# A helical minibinder against arsenate reductase ArsC

The starting design was an 86-residue minibinder that lay with two helices against its target, the arsenate reductase ArsC from Pseudomonadota.

Target sequence: MNILFLCTHNSCRSILAEALTRHLASQSGYETPVAVASAGSSPRGFIHPLTLQYLSKWLIATDDLQSKSWDELTEFHPDVVITVCDQAAGESCPVWFGRAVKGHWGLPDPTRAGLTPAQIDTEFKLLLDVLTKRCEALLRLQQLDQAAIASIAHAYPL

Starting design: QKELSEKQFNQFLNKMYKGFNDEDGLKELKKFFEEYMGDDEEMRELFEELLDLFKKFREEGGSDPEFYQKLYDLMEEMRDVFRRRQ

Modelled complex:
Amino acid sequence: MNILFLCTHNSCRSILAEALTRHLASQSGYETPVAVASAGSSPRGFIHPLTLQYLSKWLIATDDLQSKSWDELTEFHPDVVITVCDQAAGESCPVWFGRAVKGHWGLPDPTRAGLTPAQIDTEFKLLLDVLTKRCEALLRLQQLDQAAIASIAHAYPL
Amino acid sequence: QKELSEKQFNQFLNKMYKGFNDEDGLKELKKFFEEYMGDDEEMRELFEELLDLFKKFREEGGSDPEFYQKLYDLMEEMRDVFRRRQ
Repeated sequence: MNILFLCTHNSCRSILAEALTRHLASQSGYETPVAVASAGSSPRGFIHPLTLQYLSKWLIATDDLQSKSWDELTEFHPDVVITVCDQAAGESCPVWFGRAVKGHWGLPDPTRAGLTPAQIDTEFKLLLDVLTKRCEALLRLQQLDQAAIASIAHAYPL
Repeated sequence: QKELSEKQFNQFLNKMYKGFNDEDGLKELKKFFEEYMGDDEEMRELFEELLDLFKKFREEGGSDPEFYQKLYDLMEEMRDVFRRRQ
């Protein structure tokens, strides 16, 4: 199963989702082969330092993470494409995503302006908790369809 | 005059996270900077600000709550300079 997470800039939320899903898929109890990627329509080119800080605190591997354009993924062939920010949900997907099942898991930006350090910490912890639950549910799905993907977001709201 | 690809520049930026706590990582960042960007005066000013930010972070015992946002802002400025050179 090839999973693609999208956010416009590919610097925080989609990077967290990729890293978490890859981490969870490497644990025992998941027998289906899984490939995970993330991208953006307008990538920053680098990952937000807070994204890397929180992944490292949670002992999640960061070595293979990159902020990149979805134009670099023409050979990935996703089975499922999940947007994780509202801006990305409004964007037209590239044609090489093919017949991938599409879903939307809108999440707040924990790096947005106006947050105190304590608020940033709370936002990241909530986001990582919700993403863990959603990604665990995604990895256990018996069938990939749009309703199943939407039901996961409804079950674990943020 | 070594040419610097966008991919190499982005990899340099992504390594900033490792440079502020690791003296060997910092030496590698400095070497890469001098090899590819050392002749760019505007980029050098930003890199010197980055080094000052790392020094302050270490001296304050990693206690500056705004450090990661300041690092992000400098990375954004360096990317903007790089893009103007394209």

Binder helix 1 ran along the target's 44–48 loop and the helix after it, with L13 and N14 on target F46, Y17 on target L52 and Q53, and K18 paired with target D63. From binder helix 4, Y68, L71, Y72 and M75 surrounded target P49, while E76 and R79 met target R44.

All structures and effects of sequence changes were inferred by computation, not measured. Each step altered the best design so far, called the baseline, and was compared with it.

## Step 1: Y68F+Q69N+L71S

Y68F+Q69N+L71S was predicted to weaken binding greatly and was dropped. In helix 4, Y68 had hydrogen-bonded to target Q53, L71 had rested on target P49, and Q69 had only grazed the target. The changes removed a hydroxyl and a nonpolar side chain, but the variant could not be placed reliably on the target, leaving the cause open.

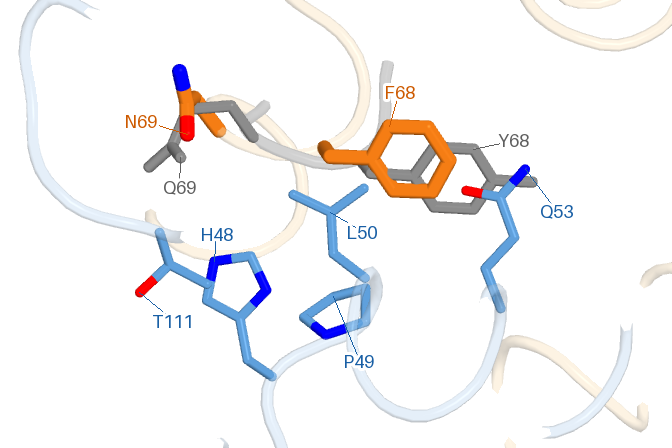
Y68F and Q69N near target H48, P49, L50 and Q53, with old side chains gray, new ones orange and target residues blue. Here and below, any dashes link polar atoms that lie close in one sampled model; the text follows the consensus of the predictions, so the two can differ.

## Step 2: Y72L

Y72L came out ahead in the prediction and became the baseline. The tyrosine in helix 4 had hydrogen-bonded to target R44 and covered target F46, H48 and P49. Leucine kept F46 and H48, while binder Y17 gained target P49 and S56 and other contacts lapsed. The hydrogen bond was apparently dispensable, and the helices may have settled more favorably without the hydroxyl.

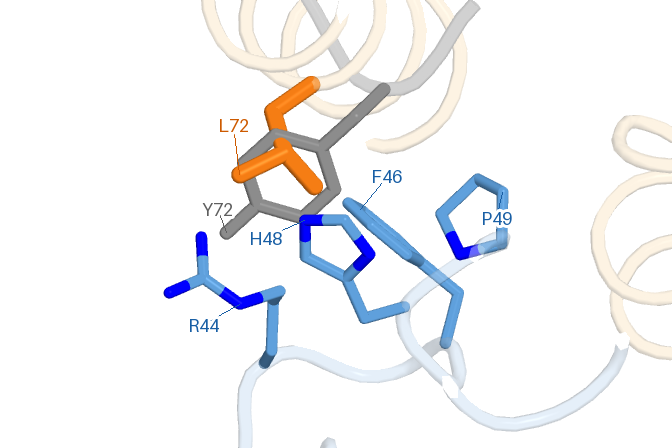
Y72L beside target R44, F46, H48 and P49.

## Step 3: F20L+E76D

F20L+E76D left predicted binding about the same and was not kept. Binder position 20 lay at the fringe of the interface with either side chain. Aspartate at 76, though shorter than glutamate, preserved the salt bridge to target R44 and the contact with target F46.

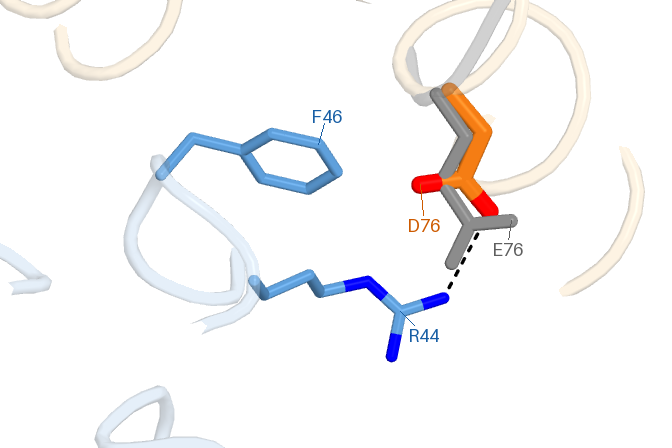
E76D beside target R44 and F46.

## Step 4: P65A+L72F+E76H

P65A+L72F+E76H underperformed badly in silico, and the baseline stood. Binder position 65 stayed clear of the target, F72 added target P49, and H76 lost the salt bridge to target R44. Binder M75 also left target P49, and the hydrogen bond from binder R79 moved from the backbone of target R44 to that of G45. Helix 4 may have been unsettled, but no single change could be blamed.

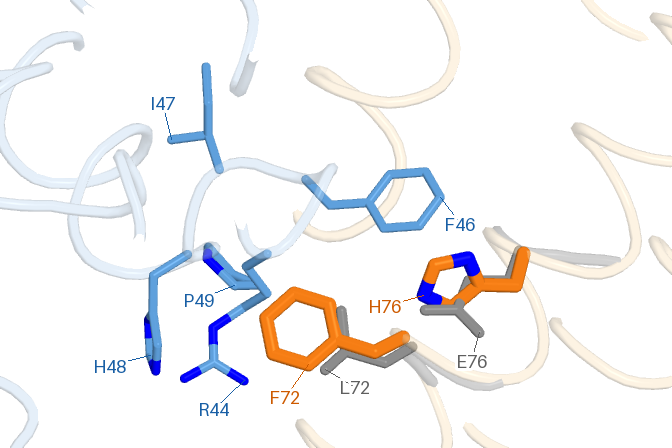
L72F and E76H near target R44, F46, H48 and P49, with the old binder laid onto the new pose.

## Step 5: L71F+R83D

L71F+R83D gave a poorer predicted binder and was set aside. Phenylalanine still touched target P49, while D83 lost the arginine's faint contact with target R44 and G45. Binder L13 and M75 slipped off target F46 and P49, respectively. The larger ring may have disturbed its neighbors, although the charge reversal could also have contributed.

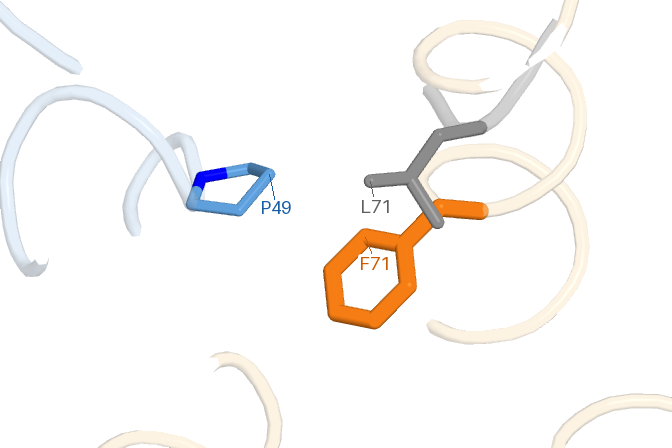
L71F beside target P49.

## Step 6: F67G

F67G was expected to hurt substantially and was discarded. Neither residue made a lasting contact with the target, so the interface did not explain the loss. Glycine favors helices poorly and leaves a gap where a ring once sat, so the change probably undermined helix 4 or its packing within the binder.

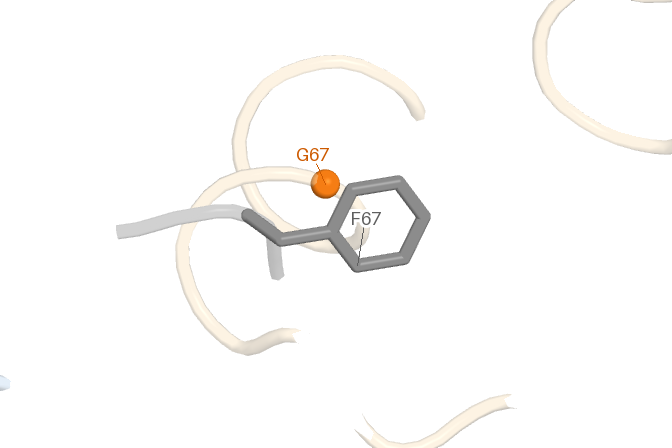
F67G, with no target residue close enough to be drawn.

## Step 7: Y17H+E76D

Y17H+E76D fell behind in the prediction and was not retained. In helix 1, Y17 had spanned target P49, L52, Q53 and S56, whereas the smaller histidine reached only P49 and L52. Binder D76 again held its salt bridge, as in step 3, making the reduced coverage at 17 the likelier cause.

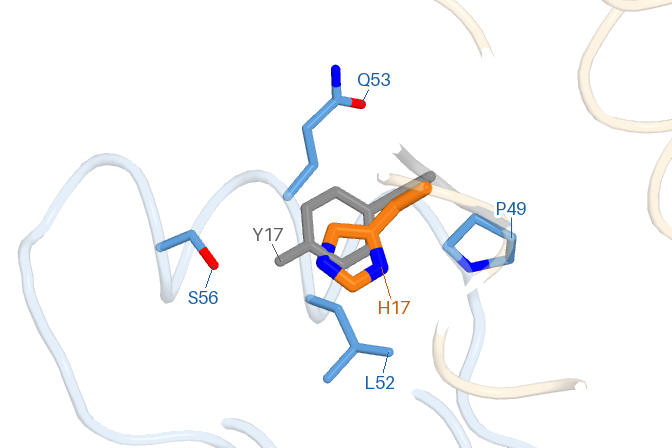
Y17H against target P49, L52, Q53 and S56.

## Step 8: R79Q

R79Q was predicted to strengthen binding and was carried forward. Like arginine, glutamine at this helix 4 position hydrogen-bonded to the backbone of target R44 and lay against target F46. With the contacts unchanged, a plausible explanation was the removal of a positive charge near the target's own arginine.

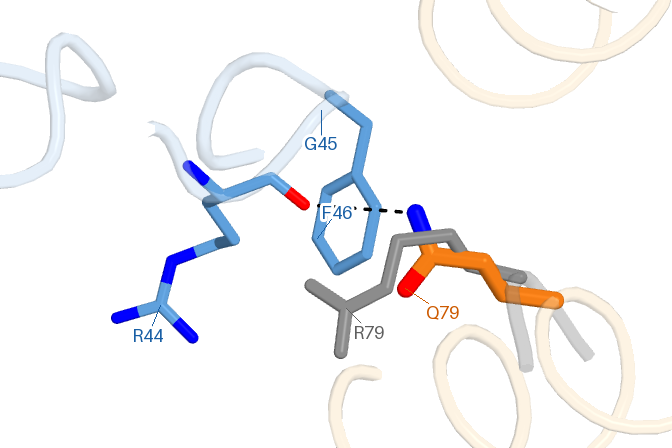
R79Q beside target R44, G45 and F46.

## Step 9: S63N+M75L+E76Q

S63N+M75L+E76Q made no appreciable difference in silico, so the baseline remained. Binder loop position 63 stayed away from the target, and L75 covered target F46 and P49 as methionine had. Q76 gave up the salt bridge to target R44. Either that pairing mattered little, or new contacts from helix 1 made up for it.

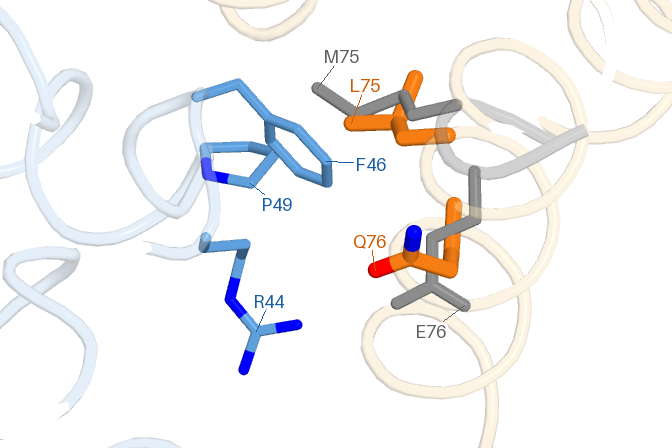
M75L and E76Q near target R44, F46 and P49.

## Step 10: P65I+Y68A+E76M

P65I+Y68A+E76M outperformed the baseline in silico and replaced it. Near the start of helix 4, P65 had made no stable contact, but isoleucine nestled against target L50, P117, I120 and D121. A68 sat on target P49 and L50, and although the tyrosine's hydrogen bond to target Q53 vanished, the backbone of binder D64 formed one instead. M76 lost the salt bridge and only brushed target F46.

A small residue at 68 may have let the helix approach while isoleucine covered a largely nonpolar patch, though the changes were not tested separately.

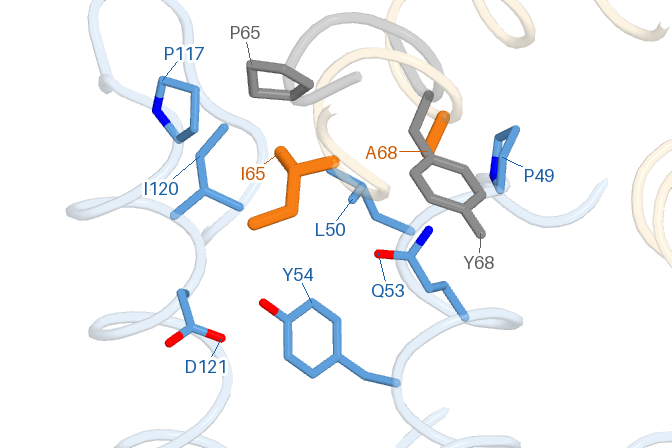
P65I and Y68A near target P49, L50, Q53, P117, I120 and D121, with the old binder laid onto the new pose.

## Step 11: G19A+L72H

G19A+L72H yielded a better predicted binder, and both changes were adopted. H72 touched target F46, H48 and P49, as leucine did by this stage, and binder position 19 remained off the interface. Binder Y17 regained target P49, and binder K18 added hydrogen bonds to target T62. Alanine may have steadied helix 1, or the histidine ring may have fitted better.

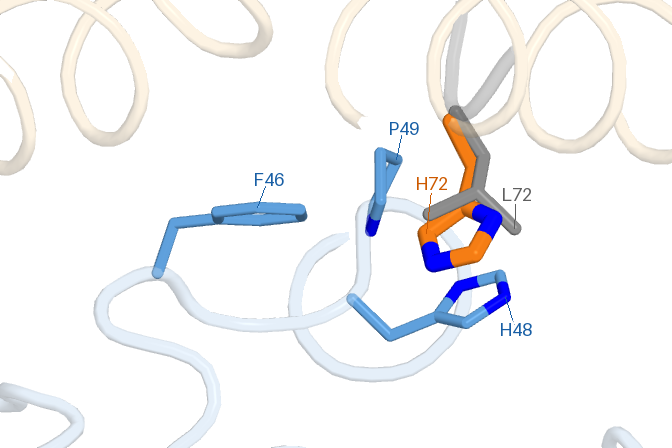
L72H against target F46, H48 and P49.

## Step 12: L13A+D64H+M75R

L13A+D64H+M75R came out far behind in the prediction and was abandoned. No dependable arrangement of the complex emerged. Binder L13 and M75 had both covered target F46, and binder D64 had formed a salt bridge with target K57. Trimming the leucine, removing the acid or placing a charge against a nonpolar surface could each have been responsible.

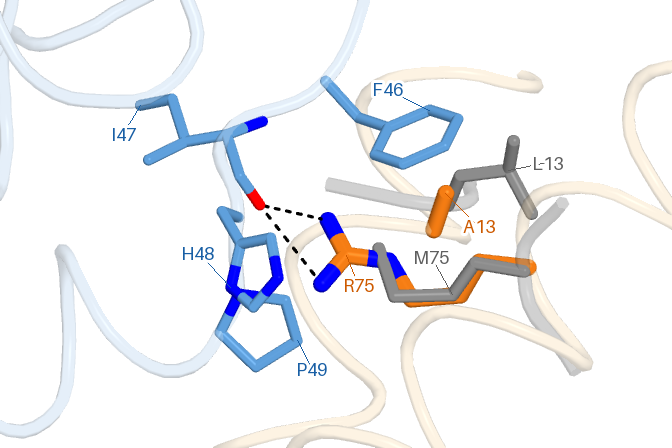
M75R and L13A around target F46, I47, H48 and P49.

## Step 13: H72F

H72F was predicted to bind about equally well, and histidine stayed. Phenylalanine kept target F46, H48 and P49 and also reached target R44. This suggested that histidine's polar nitrogens were not essential, and that phenylalanine alone was unlikely to explain step 4.

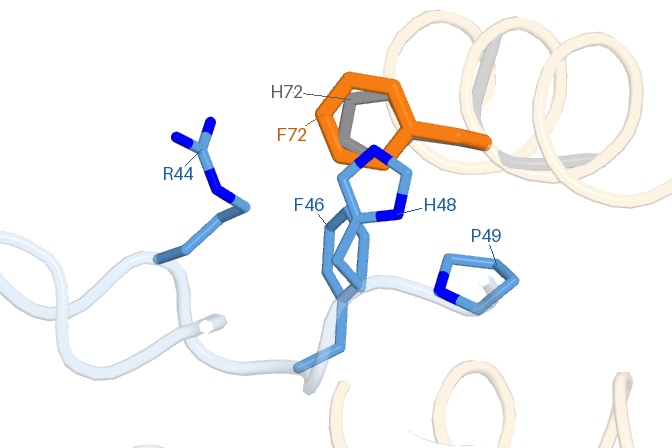
H72F against target R44, F46, H48 and P49.

## Step 14: L71R

L71R was predicted to weaken binding sharply and was rejected. Arginine still touched target P49, but binder Y17 moved off that proline to hydrogen-bond with target L52 and S56, and binder K18 lost its bonds to target T62. A long, charged side chain probably fitted poorly where compact leucine had served, displacing helix 1.

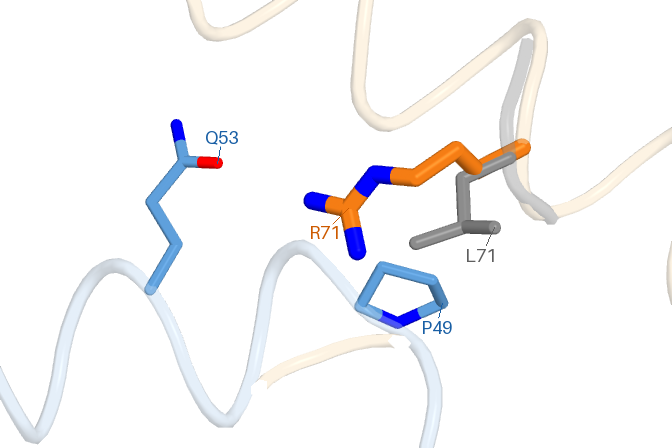
L71R near target P49 and Q53.

## Step 15: N14Y

N14Y underperformed in silico and was not kept. The asparagine in helix 1 had touched target F46 and hydrogen-bonded to the backbone of target I47. Tyrosine did neither and lay on target L52 instead, while binder K18 lost its salt bridge to target D63. The ring was presumably too bulky for this close approach to the loop.

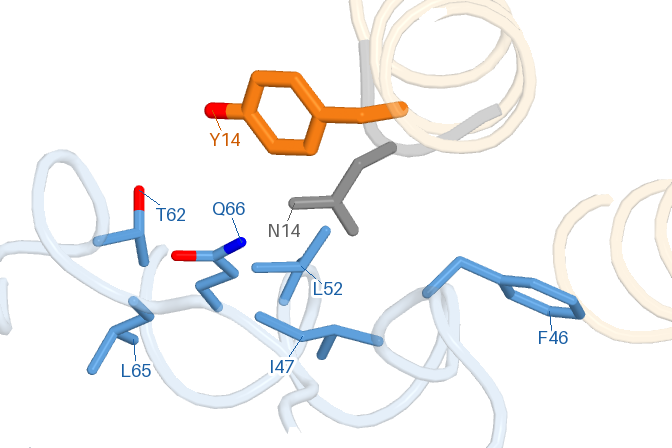
N14Y among target F46, I47, L52 and T62.

## Step 16: N14E

N14E was expected to hurt binding, so asparagine remained. Glutamate retained target F46 and a hydrogen bond to the I47 backbone, yet binder K18 lost its bonds to target T62, and binder D64 no longer lay against target Q53. Added length or charge may have shifted the binder, consistent with a preference for a short, neutral side chain.

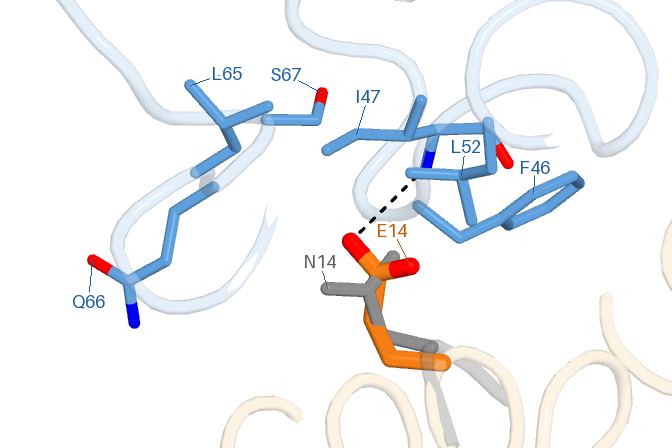
N14E near target F46, I47, L52 and L65.

## Step 17: Y17H+K18T+L71Y

Y17H+K18T+L71Y produced a much poorer predicted binder and was dropped. H17 kept only target Q53, losing P49 and L52. The short T18 lacked lysine's links to target T62 and D63, while Y71 still touched target P49. Helix 1 thus lost both nonpolar and polar contacts, although each change's share was unresolved.

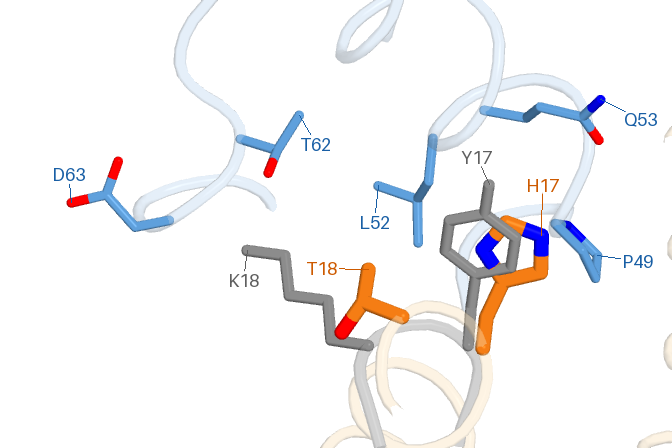
Y17H and K18T near target P49, L52, Q53, T62 and D63.

## The final design

The best design was the baseline from step 11, which differed from the start by G19A+P65I+Y68A+Y72H+E76M+R79Q. It was a far better predicted binder, with a confidently modelled interface.

Final design: QKELSEKQFNQFLNKMYKAFNDEDGLKELKKFFEEYMGDDEEMRELFEELLDLFKKFREEGGSDIEFAQKLHDLMMEMQDVFRRRQ

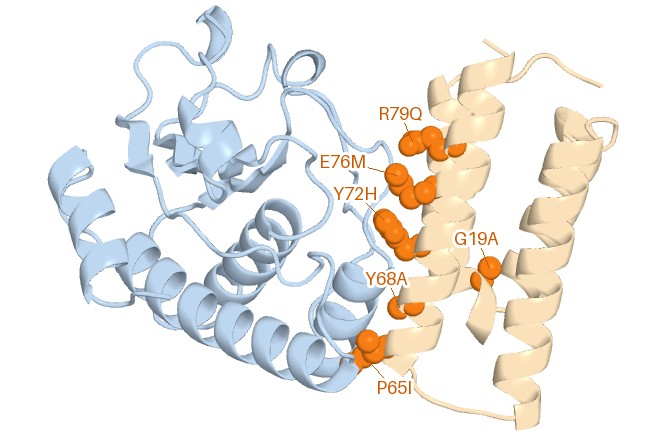
The whole final complex, with the target pale blue, the binder pale orange and side chains that differ from the start as orange spheres.

## What the predictions favored

The predictions favored nonpolar cover over target F46 and P49, supplied by binder L13, L71 and M75, with histidine or phenylalanine at binder position 72 and a broad tyrosine at 17. Isoleucine at binder position 65, introduced together with alanine at 68, extended that cover to target L50, P117 and I120.

Around this center, the preferred polar groups were binder N14 and Q79, both neutral and bonded to the target's loop backbone. Binder K18 and D64 complemented target D63 and K57, whereas a salt bridge from binder position 76 to target R44 appeared optional.

Within the binder, the predictions argued against arginine at 71, tyrosine or glutamate at 14, and glycine in place of F67, even though that residue made no steady target contact. Histidine at 17 and larger rings at 71 also looked unfavorable, but were seen only alongside other changes.